The target is an endonuclease domain-containing protein from Streptomyces, possibly a single domain of it: MRVPPRARAWLPLLDPRSGSPAETIARLRLHDAGLRPVAQATLRTASGRTLRPDFLFRAQGLVVEVEGYTFHGTRDAHASDLRRFNELQSCPEVRRILRFTATEVFRNPDRFVAEVRAALAELEG

Its site spans two strands and the neighboring helices and loops, with exposed backbone among hydrophobic and charged side chains.

The starting binder is an antibody Fv: VH: QVQLQESGPGLVKPSQTLSLTCSFSGFSLSPSRVSFGWIRQPSGKGLEWLAHINGYGIINYNPSLKSRLTISKDTSKNQVSLKITSVTAADTAVYFCAHDKFNRTIYAYWGQGTLVTVSS VL: DIQMTQSTSSLSASVGDRVTITCRASQSVSGKLNWYQQKPGKAVKLLIYYADKLQSGVPSRFSGSGSGTDYTLTISSLQQEDFATYFCQQSLSAPATFGQGTKLEIK

Computed backbone of the complex, before any changes:
């Protein structure tokens, strides 16, 4: 795990609802940029199953997923990612899904925010 | 503005591998998150979907052609490529690349197409 | 595979006419039906997605409707530039299949 320069970024890692350091940093960067995803959002798939996206912008139908800082090179991890993507796509209120790597969030947080803003703008137009 | 441009060999001999490249630009998203498909059209005929690569690396192929197809994306070159092995005259067509809007197989932007002829 | 059928391969019309083009799926596609316009020498253009949603920059004379297996593209007042071939395409499941096309010709 890469530690961000500011020590206060570590405080959300103690939150049992936080999934990963990259998700924690993403949440802080979205907040600093004035973006407000729905807190503790849930979604219902077409089959009625409940999913918890990392970030949901409900008005626009944007899901943002941040890959945890764990290795995803195994076949089982890849198959799990495909199933999650397909389940999220099946949710009636989901219009778009963006997925970022931990590296992207840690190394290029301004671009991460800019891409989220661009997706929101496209969905609103 | 979004732009897509196919390039290909023009002429390919039977049994060889056909290689196509689509250069893309004008997206606000990182190339790694942009989704594409390949579609072909034989002369005077309809459109046949070949393959799709989405912004999460999920790949789908037309099952009737799957063993012969390979789609890939080179984000450093802003290119999407398609290879078709063991070509025959039936592979003669105009080949299009297209951008999949919302990762839902909705092709919002298309290239102009490139003609590939398979002939001895 | 879901087969898409456009029963009319060619249709003649005059400028100003109201034109409908139909598309039938071999099974329900649950509204996940798109329409494209193809003209010789030009890039294929998305017109309608998910049955009735108009793509940005497409004139409002184009509209789509339908559900289940039966879908319609309507041009409310045909213009000179609308003479083209129109394809439907389902996006419910892979492979994403297209109809055979309907060529709209000047009468």
């Amino acid at each position: 795990m890469r530690v961000p320069p500011r020590a206060r970024a570590w405080l959300p890692l103690l939150d049992p609802r936080s999934g990963s350091p990259a998700e924690t940093i993403a949440r802080l960067r979205l907040h600093d940029a004035g973006l407000r995803p729905v807190a503790q959002a849930t979604l219902r798939t077409a089959s009625g199953r409940t999913l918890r996206p990392d970030f949901l912008f409900r008005a626009q139908g944007l899901v943002v997923e941040v890959e945890g800082y764990t290795f995803h090179g195994t076949r089982d991890a890849h198959a799990s990612d495909l199933r999650r993507f397909n389940e999220l796509q099946s949710c009636p209120e989901v219009r778009r899904i963006l997925r970022f790597t931990a590296t992207e969030v840690f190394r290029n947080p301004d671009r991460f925010v800019a891409e989220v803003r661009a997706a929101l703008a496209e969905l609103e137009g | 503005q979004v732009q897509l441009q196919e390039s290909g060999p023009g002429l390919v001999k039977p049994s060889q591998t056909l290689s196509l490249t689509c250069s893309f630009s004008g997206f606000s998203l990182s190339p790694s998150r942009v989704s594409f498909g390949w579609i072909r059209q034989p002369s005077g005929k309809g459109l046949e979907w070949l393959a799709h690569i989405n912004g999460y690396g999920i790949i789908n192929y037309n099952p009737s052609l799957k063993s012969r197809l390979t789609i890939s994306k080179d984000t450093s070159k802003n290119q999407v490529s398609l290879k078709i092995t063991s070509v025959t005259a039936a592979d003669t067509a105009v080949y299009f690349c297209a951008h999949d809007k919302f990762n839902r197989t909705i092709y919002a932007y298309w290239g102009q197409g490139t003609l590939v002829t398979v002939s001895s | 595979d879901i087969q898409m059928t456009q029963s009319t391969s060619s249709l003649s019309a005059s400028v100003g006419d109201r034109v409908t083009i139909t598309c039938r799926a071999s099974q329900s596609v649950s509204g996940k039906l798109n329409w494209y316009q193809q003209k010789p020498g030009k890039a294929v253009k998305l017109l309608i997605y998910y049955a009735d949603k108009l793509q940005s920059g497409v004139p409002s004379r184009f509209s789509g409707s339908g559900s289940g297996t039966d879908y319609t593209l309507t041009i409310s007042s045909l213009q000179q530039e609308d003479f083209a071939t129109y394809f439907c395409q389902q996006s419910l499941s892979a492979p994403a299949t297209f109809g055979q096309g309907t060529k709209l010709e000047i009468k």

Binder residues carry H: or L: for the heavy or light chain and are numbered sequentially along each; target residues have no prefix. All structures and binding changes are computational predictions, unconfirmed by measurement.

Initially, H:Arg33 pairs with Glu104 and Glu115, H:Tyr56 lies against Phe85 and the Ile97 to Arg99 strand, and CDR-H3 reaches Gln89, Val94, Arg96 and Leu123. Each variant is made from and compared with the template, the best design so far, and only improvements carry forward.

In the H:p.Ser30Leu variant, the binder's predicted hold on the target is far weaker. The CDR-H1 serine hydrogen-bonds through its backbone to Glu115, while the leucine version cannot be placed reliably. Leucine could offer the same backbone bond, so its bulk may be the problem.

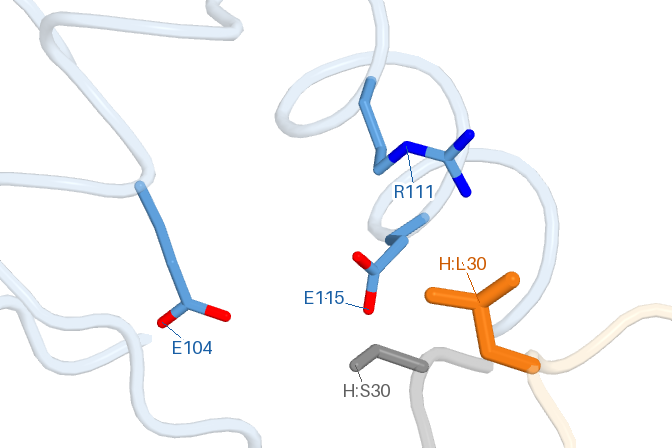
H:p.Ser30Leu is shown with the old side chain gray, the new one orange, and target residues Glu104, Arg111 and Glu115 blue. Dashes in these pictures mark polar contacts in a single prediction; the text follows the consensus of the predictions, so the two can differ.

The H:p.Phe102Tyr variant is assessed against the template, and its predicted binding is much worse. The CDR-H3 phenylalanine rests against Arg96 and Leu123. Tyrosine yields no dependable complex, suggesting that this patch accommodates an added hydroxyl poorly.

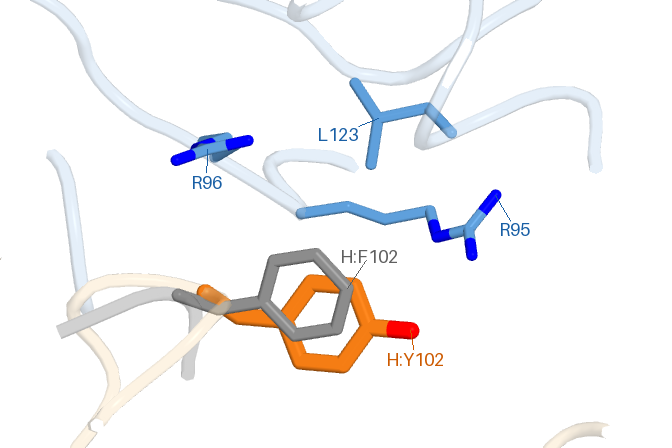
H:p.Phe102Tyr is shown with Arg95, Arg96 and Leu123.

Computed against the template, H:p.Arg33Asp is strongly negative for binding. Besides its salt bridges, the CDR-H1 arginine bonds to the Arg99 backbone and touches Phe100. Aspartate gives no trustworthy pose, plausibly because Glu104 and Glu115 repel it.

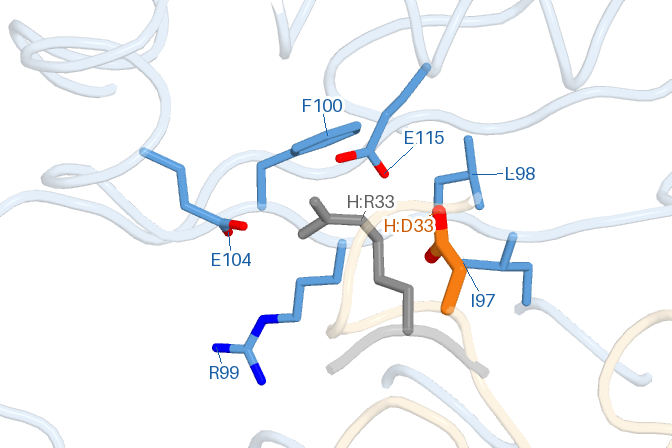
H:p.Arg33Asp is laid onto the earlier pose, with Arg99, Phe100, Glu104 and Glu115.

With L:p.Gly31Asp, the modelled hold is stronger. The CDR-L1 glycine has no lasting contact, whereas aspartate forms a salt bridge with Arg95. The binder shifts: CDR-H3 gains packing against Phe85, Arg95 and Glu122, while CDR-H1 loses packing against Leu98 and Phe100 and its backbone bond to Glu115. Both the charge pair and the new seating may contribute. This variant becomes the template.

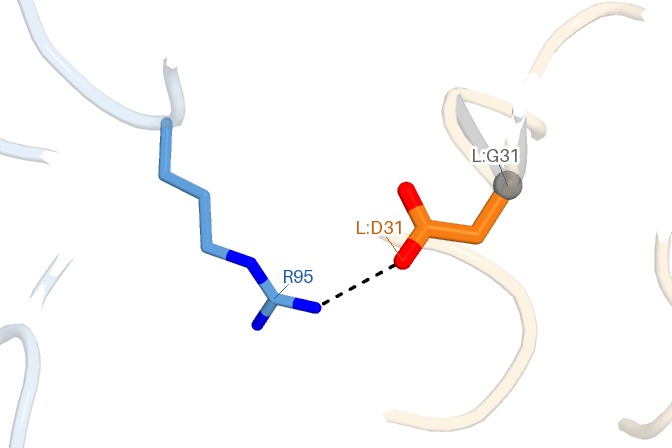
L:p.Gly31Asp is shown with Arg95, the old binder laid onto the new pose.

Set against this template, H:p.Arg33Trp is predicted to bind worse. Tryptophan contacts Leu98 and Phe100 and hydrogen-bonds to Glu104, but gives up arginine's salt bridges and its bond to the Arg99 backbone. Added packing apparently cannot make up for them, even with new CDR-H3 contacts.

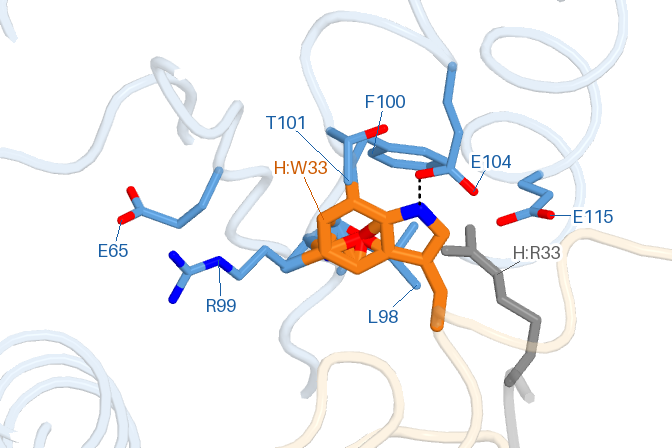
H:p.Arg33Trp is shown with Leu98, Phe100, Glu104 and Glu115.

The computed effect of L:p.Ser91Tyr on binding is sharply negative. The CDR-L3 serine bonds to Gln89 through its backbone, and no credible binding arrangement emerges with tyrosine. There may be too little room for a ring.

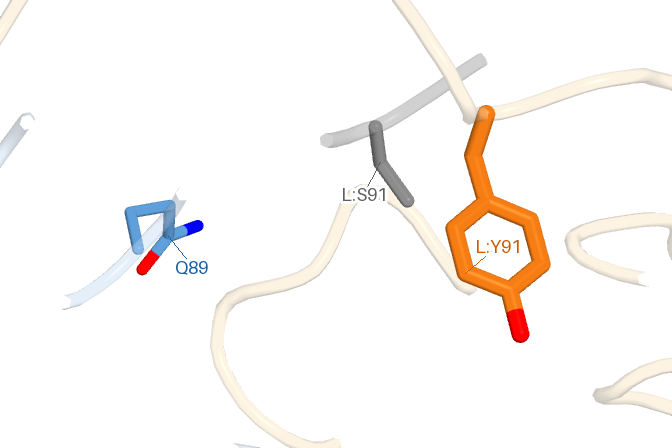
L:p.Ser91Tyr is shown with Gln89.

In the H:p.Tyr56Ile variant, the predicted hold is essentially unchanged. The CDR-H2 tyrosine lies against Leu98 and Arg99; isoleucine keeps only Arg99. New CDR-H1 packing against Phe100 and Glu115 may compensate, as may the separation of L:Lys32 from the similarly charged Arg95. Tyrosine stays.

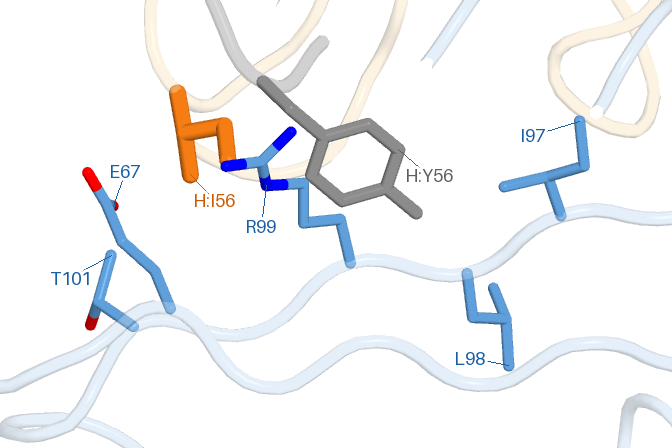
H:p.Tyr56Ile is shown with Ile97, Leu98 and Arg99.

Compared with the template, L:p.Ser91Arg is predicted to bind far worse. Where serine supports the backbone bond to Gln89, arginine leaves the complex uncertain. A flexible cation fares like the aromatic ring, which points to size as the likely limit.

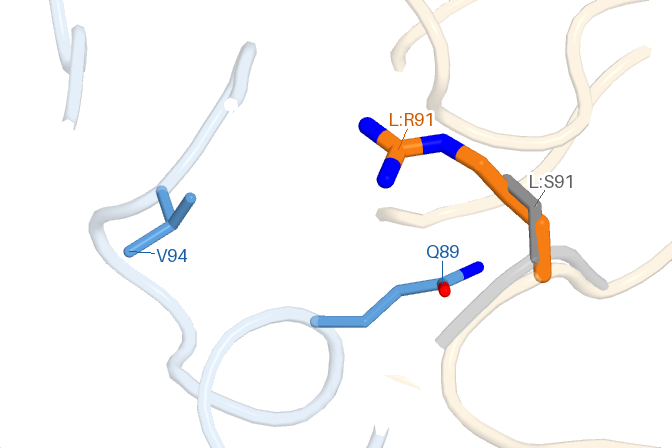
L:p.Ser91Arg is shown with Gln89 and Val94.

For L:p.Ser91Thr, the computed binding outcome is flat. Threonine preserves the backbone bond to Gln89, consistent with room for an extra methyl group but no reward for it. The template keeps serine.

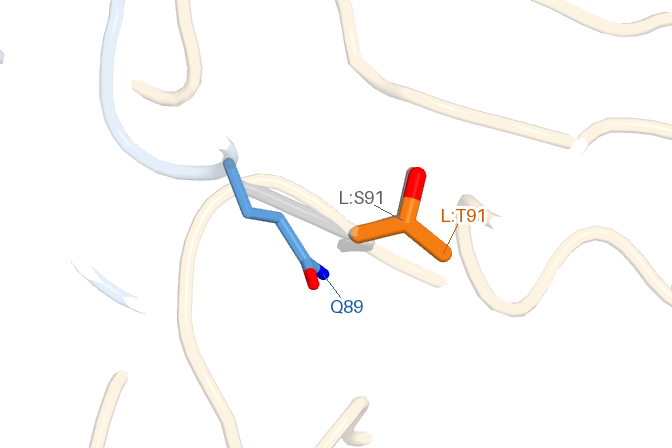
L:p.Ser91Thr is shown with Gln89.

With L:p.Leu92Tyr, the expected hold is weaker. The CDR-L3 leucine sits against Ser90, but tyrosine finds no steady partner. The binder shifts, gaining packing against Phe85, Leu98 and Phe100 while losing CDR-H3 contacts with Arg95, Ile97 and Glu122. The cost may therefore extend beyond the replaced residue.

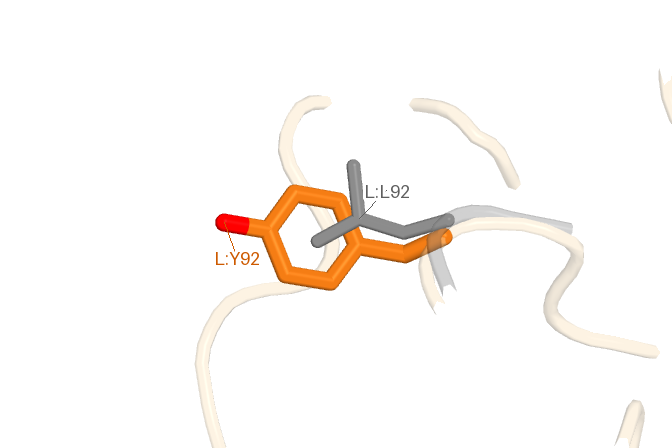
L:p.Leu92Tyr is shown with the old binder laid onto the new pose and no target residue close enough to draw.

The H:p.Asn103Asp variant is weighed against the template, and its predicted binding is better. The CDR-H3 asparagine touches Phe85 and bonds to the Ile97 backbone; aspartate instead bonds through its own backbone to Gln89. H:Arg104 also gains a bond to Gln89, and L:Lys32 no longer sits close to Arg95. Closer engagement of Gln89 may help, although no salt bridge explains a preference for the acid. The replacement is carried forward.

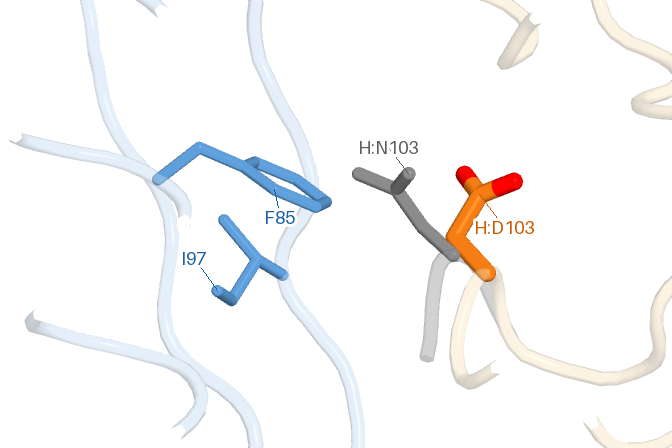
H:p.Asn103Asp is shown with Phe85 and Ile97.

Computed against the updated template, H:p.Arg104Leu is positive for binding. The CDR-H3 arginine hydrogen-bonds to Gln89 and lies against it and Arg95. Leucine gives up those bonds but nestles among Gln89, Val94, Arg95, Arg96 and Ile97. A neutral hydrophobe probably suits these aliphatic surfaces and nearby positive charges better.

Elsewhere, H:Thr105 and L:Lys32 gain bonds to Gln89, and H:Arg33 regains Phe100. The H:Asp103 bond to Gln89, the L:Asp31 salt bridge and a bond from L:Lys32 to the Pro92 backbone disappear. This variant becomes the template.

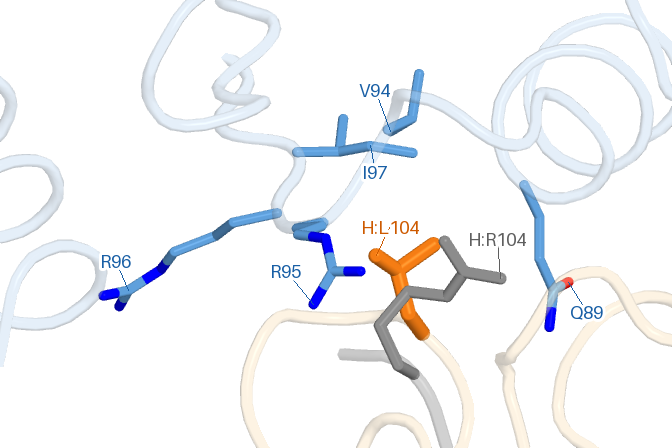
H:p.Arg104Leu is shown with Gln89 and Val94 through Ile97.

In the H:p.Arg33Leu variant, the modelled hold is weaker. Leucine only grazes Arg99, Glu104 and Glu115, where arginine makes a hydrogen bond and salt bridges. Together with aspartate and tryptophan, it suggests a need for a long, positive side chain.

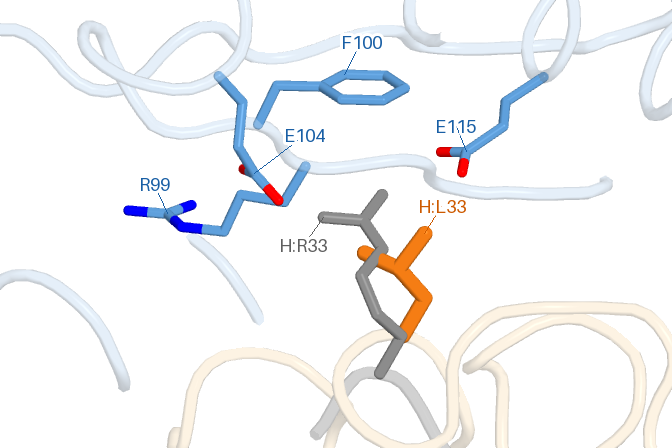
H:p.Arg33Leu is shown with Arg99, Phe100, Glu104 and Glu115.

Judged against the template, H:p.Asp100Gly has roughly equivalent predicted binding. Neither residue at this CDR-H3 position contacts the target steadily. H:Leu104 trades Val94 and Arg95 for Phe85, and H:Arg33 loses Phe100, with little apparent net effect. Aspartate stays.

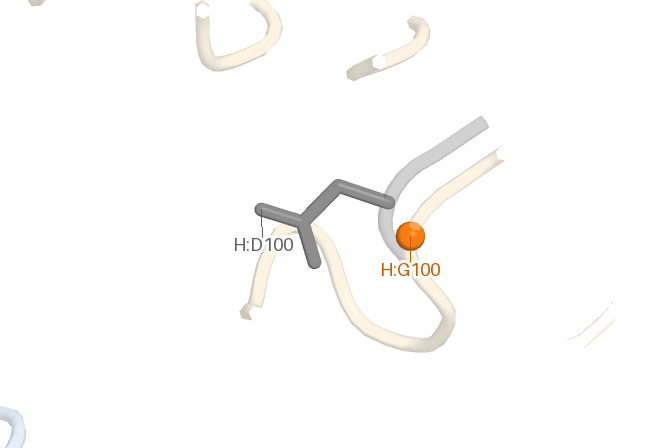
H:p.Asp100Gly is shown with no target residue close enough to draw.

The computed outcome of H:p.Phe102Asp is negative for binding. Phenylalanine contacts Arg96, Glu122 and Leu123 and shares a backbone-to-backbone bond with Ile97. Aspartate retains only Arg96, adding a salt bridge to it. That charge pair seems worth less than the broad packing and backbone bond it displaces.

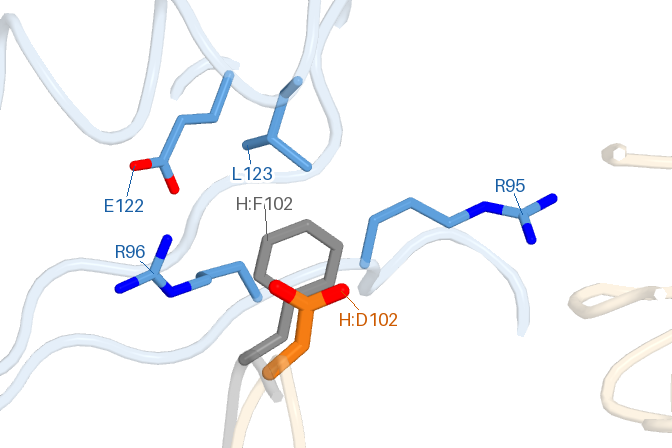
H:p.Phe102Asp is shown with Arg96, Glu122 and Leu123.

With L:p.Tyr50Asp, the predicted hold is about the same. The CDR-L2 tyrosine leans on Arg95 and bonds to its backbone, while aspartate scarcely reaches Val94 or Arg95 and forms no salt bridge. H:Tyr56 exchanges Leu98 for Phe100 and Thr101, and H:Phe102 loses Glu122 and Leu123. These gains and losses may cancel, and tyrosine is retained.

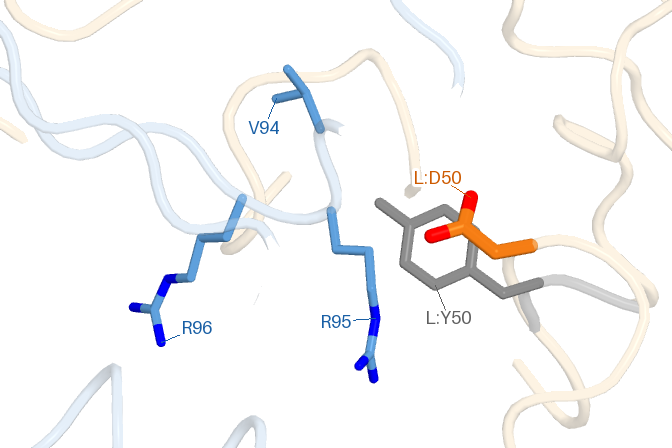
L:p.Tyr50Asp is shown with Val94, Arg95 and Arg96.

The L:p.Leu92Phe variant is compared with the template, and its predicted binding is about equivalent. Both side chains contact Ala46 and Ser90, and leucine stays. Tolerance of this ring suggests that tyrosine's difficulty is its hydroxyl, although the two variants come from different templates.

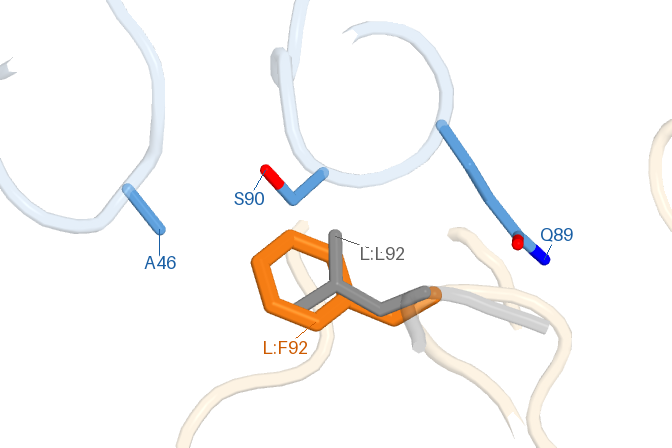
L:p.Leu92Phe is shown with Ala46, Gln89 and Ser90.

The best design combines L:p.Gly31Asp, H:p.Asn103Asp and H:p.Arg104Leu. It has a confidently modelled interface and is predicted to bind far better than the starting Fv.

Its sequence is: VH: QVQLQESGPGLVKPSQTLSLTCSFSGFSLSPSRVSFGWIRQPSGKGLEWLAHINGYGIINYNPSLKSRLTISKDTSKNQVSLKITSVTAADTAVYFCAHDKFDLTIYAYWGQGTLVTVSS VL: DIQMTQSTSSLSASVGDRVTITCRASQSVSDKLNWYQQKPGKAVKLLIYYADKLQSGVPSRFSGSGSGTDYTLTISSLQQEDFATYFCQQSLSAPATFGQGTKLEIK

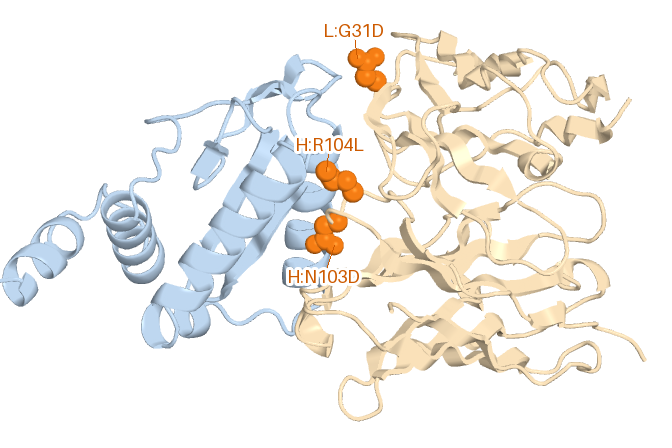
The final complex is shown with the target pale blue, the binder pale orange, and side chains that differ from the start as orange spheres.

For this target, the predictions favor arginine at H:33 to span Glu104 and Glu115, phenylalanine at H:102 against Arg96, Glu122 and Leu123, and a hydrophobe such as leucine at H:104 beside Gln89 and Val94 through Ile97. They also favor aspartate at L:31 and H:103, although neither keeps its initial target contact in the final model. Gln89 is a shared hydrogen-bond partner for H:Thr105, L:Lys32 and L:Ser91, and position L:91 appears to need a small residue, serine or threonine. Leucine or phenylalanine suits L:92, while H:56, H:100 and L:50 each tolerate the one replacement tried.

The predictions argue against removing the positive charge at H:33, putting leucine at H:30 or large residues at L:91, and introducing polar groups at H:102 or L:92. They also give no general reward for acids near Arg95 and Arg96, particularly where an acid replaces a well-packed ring.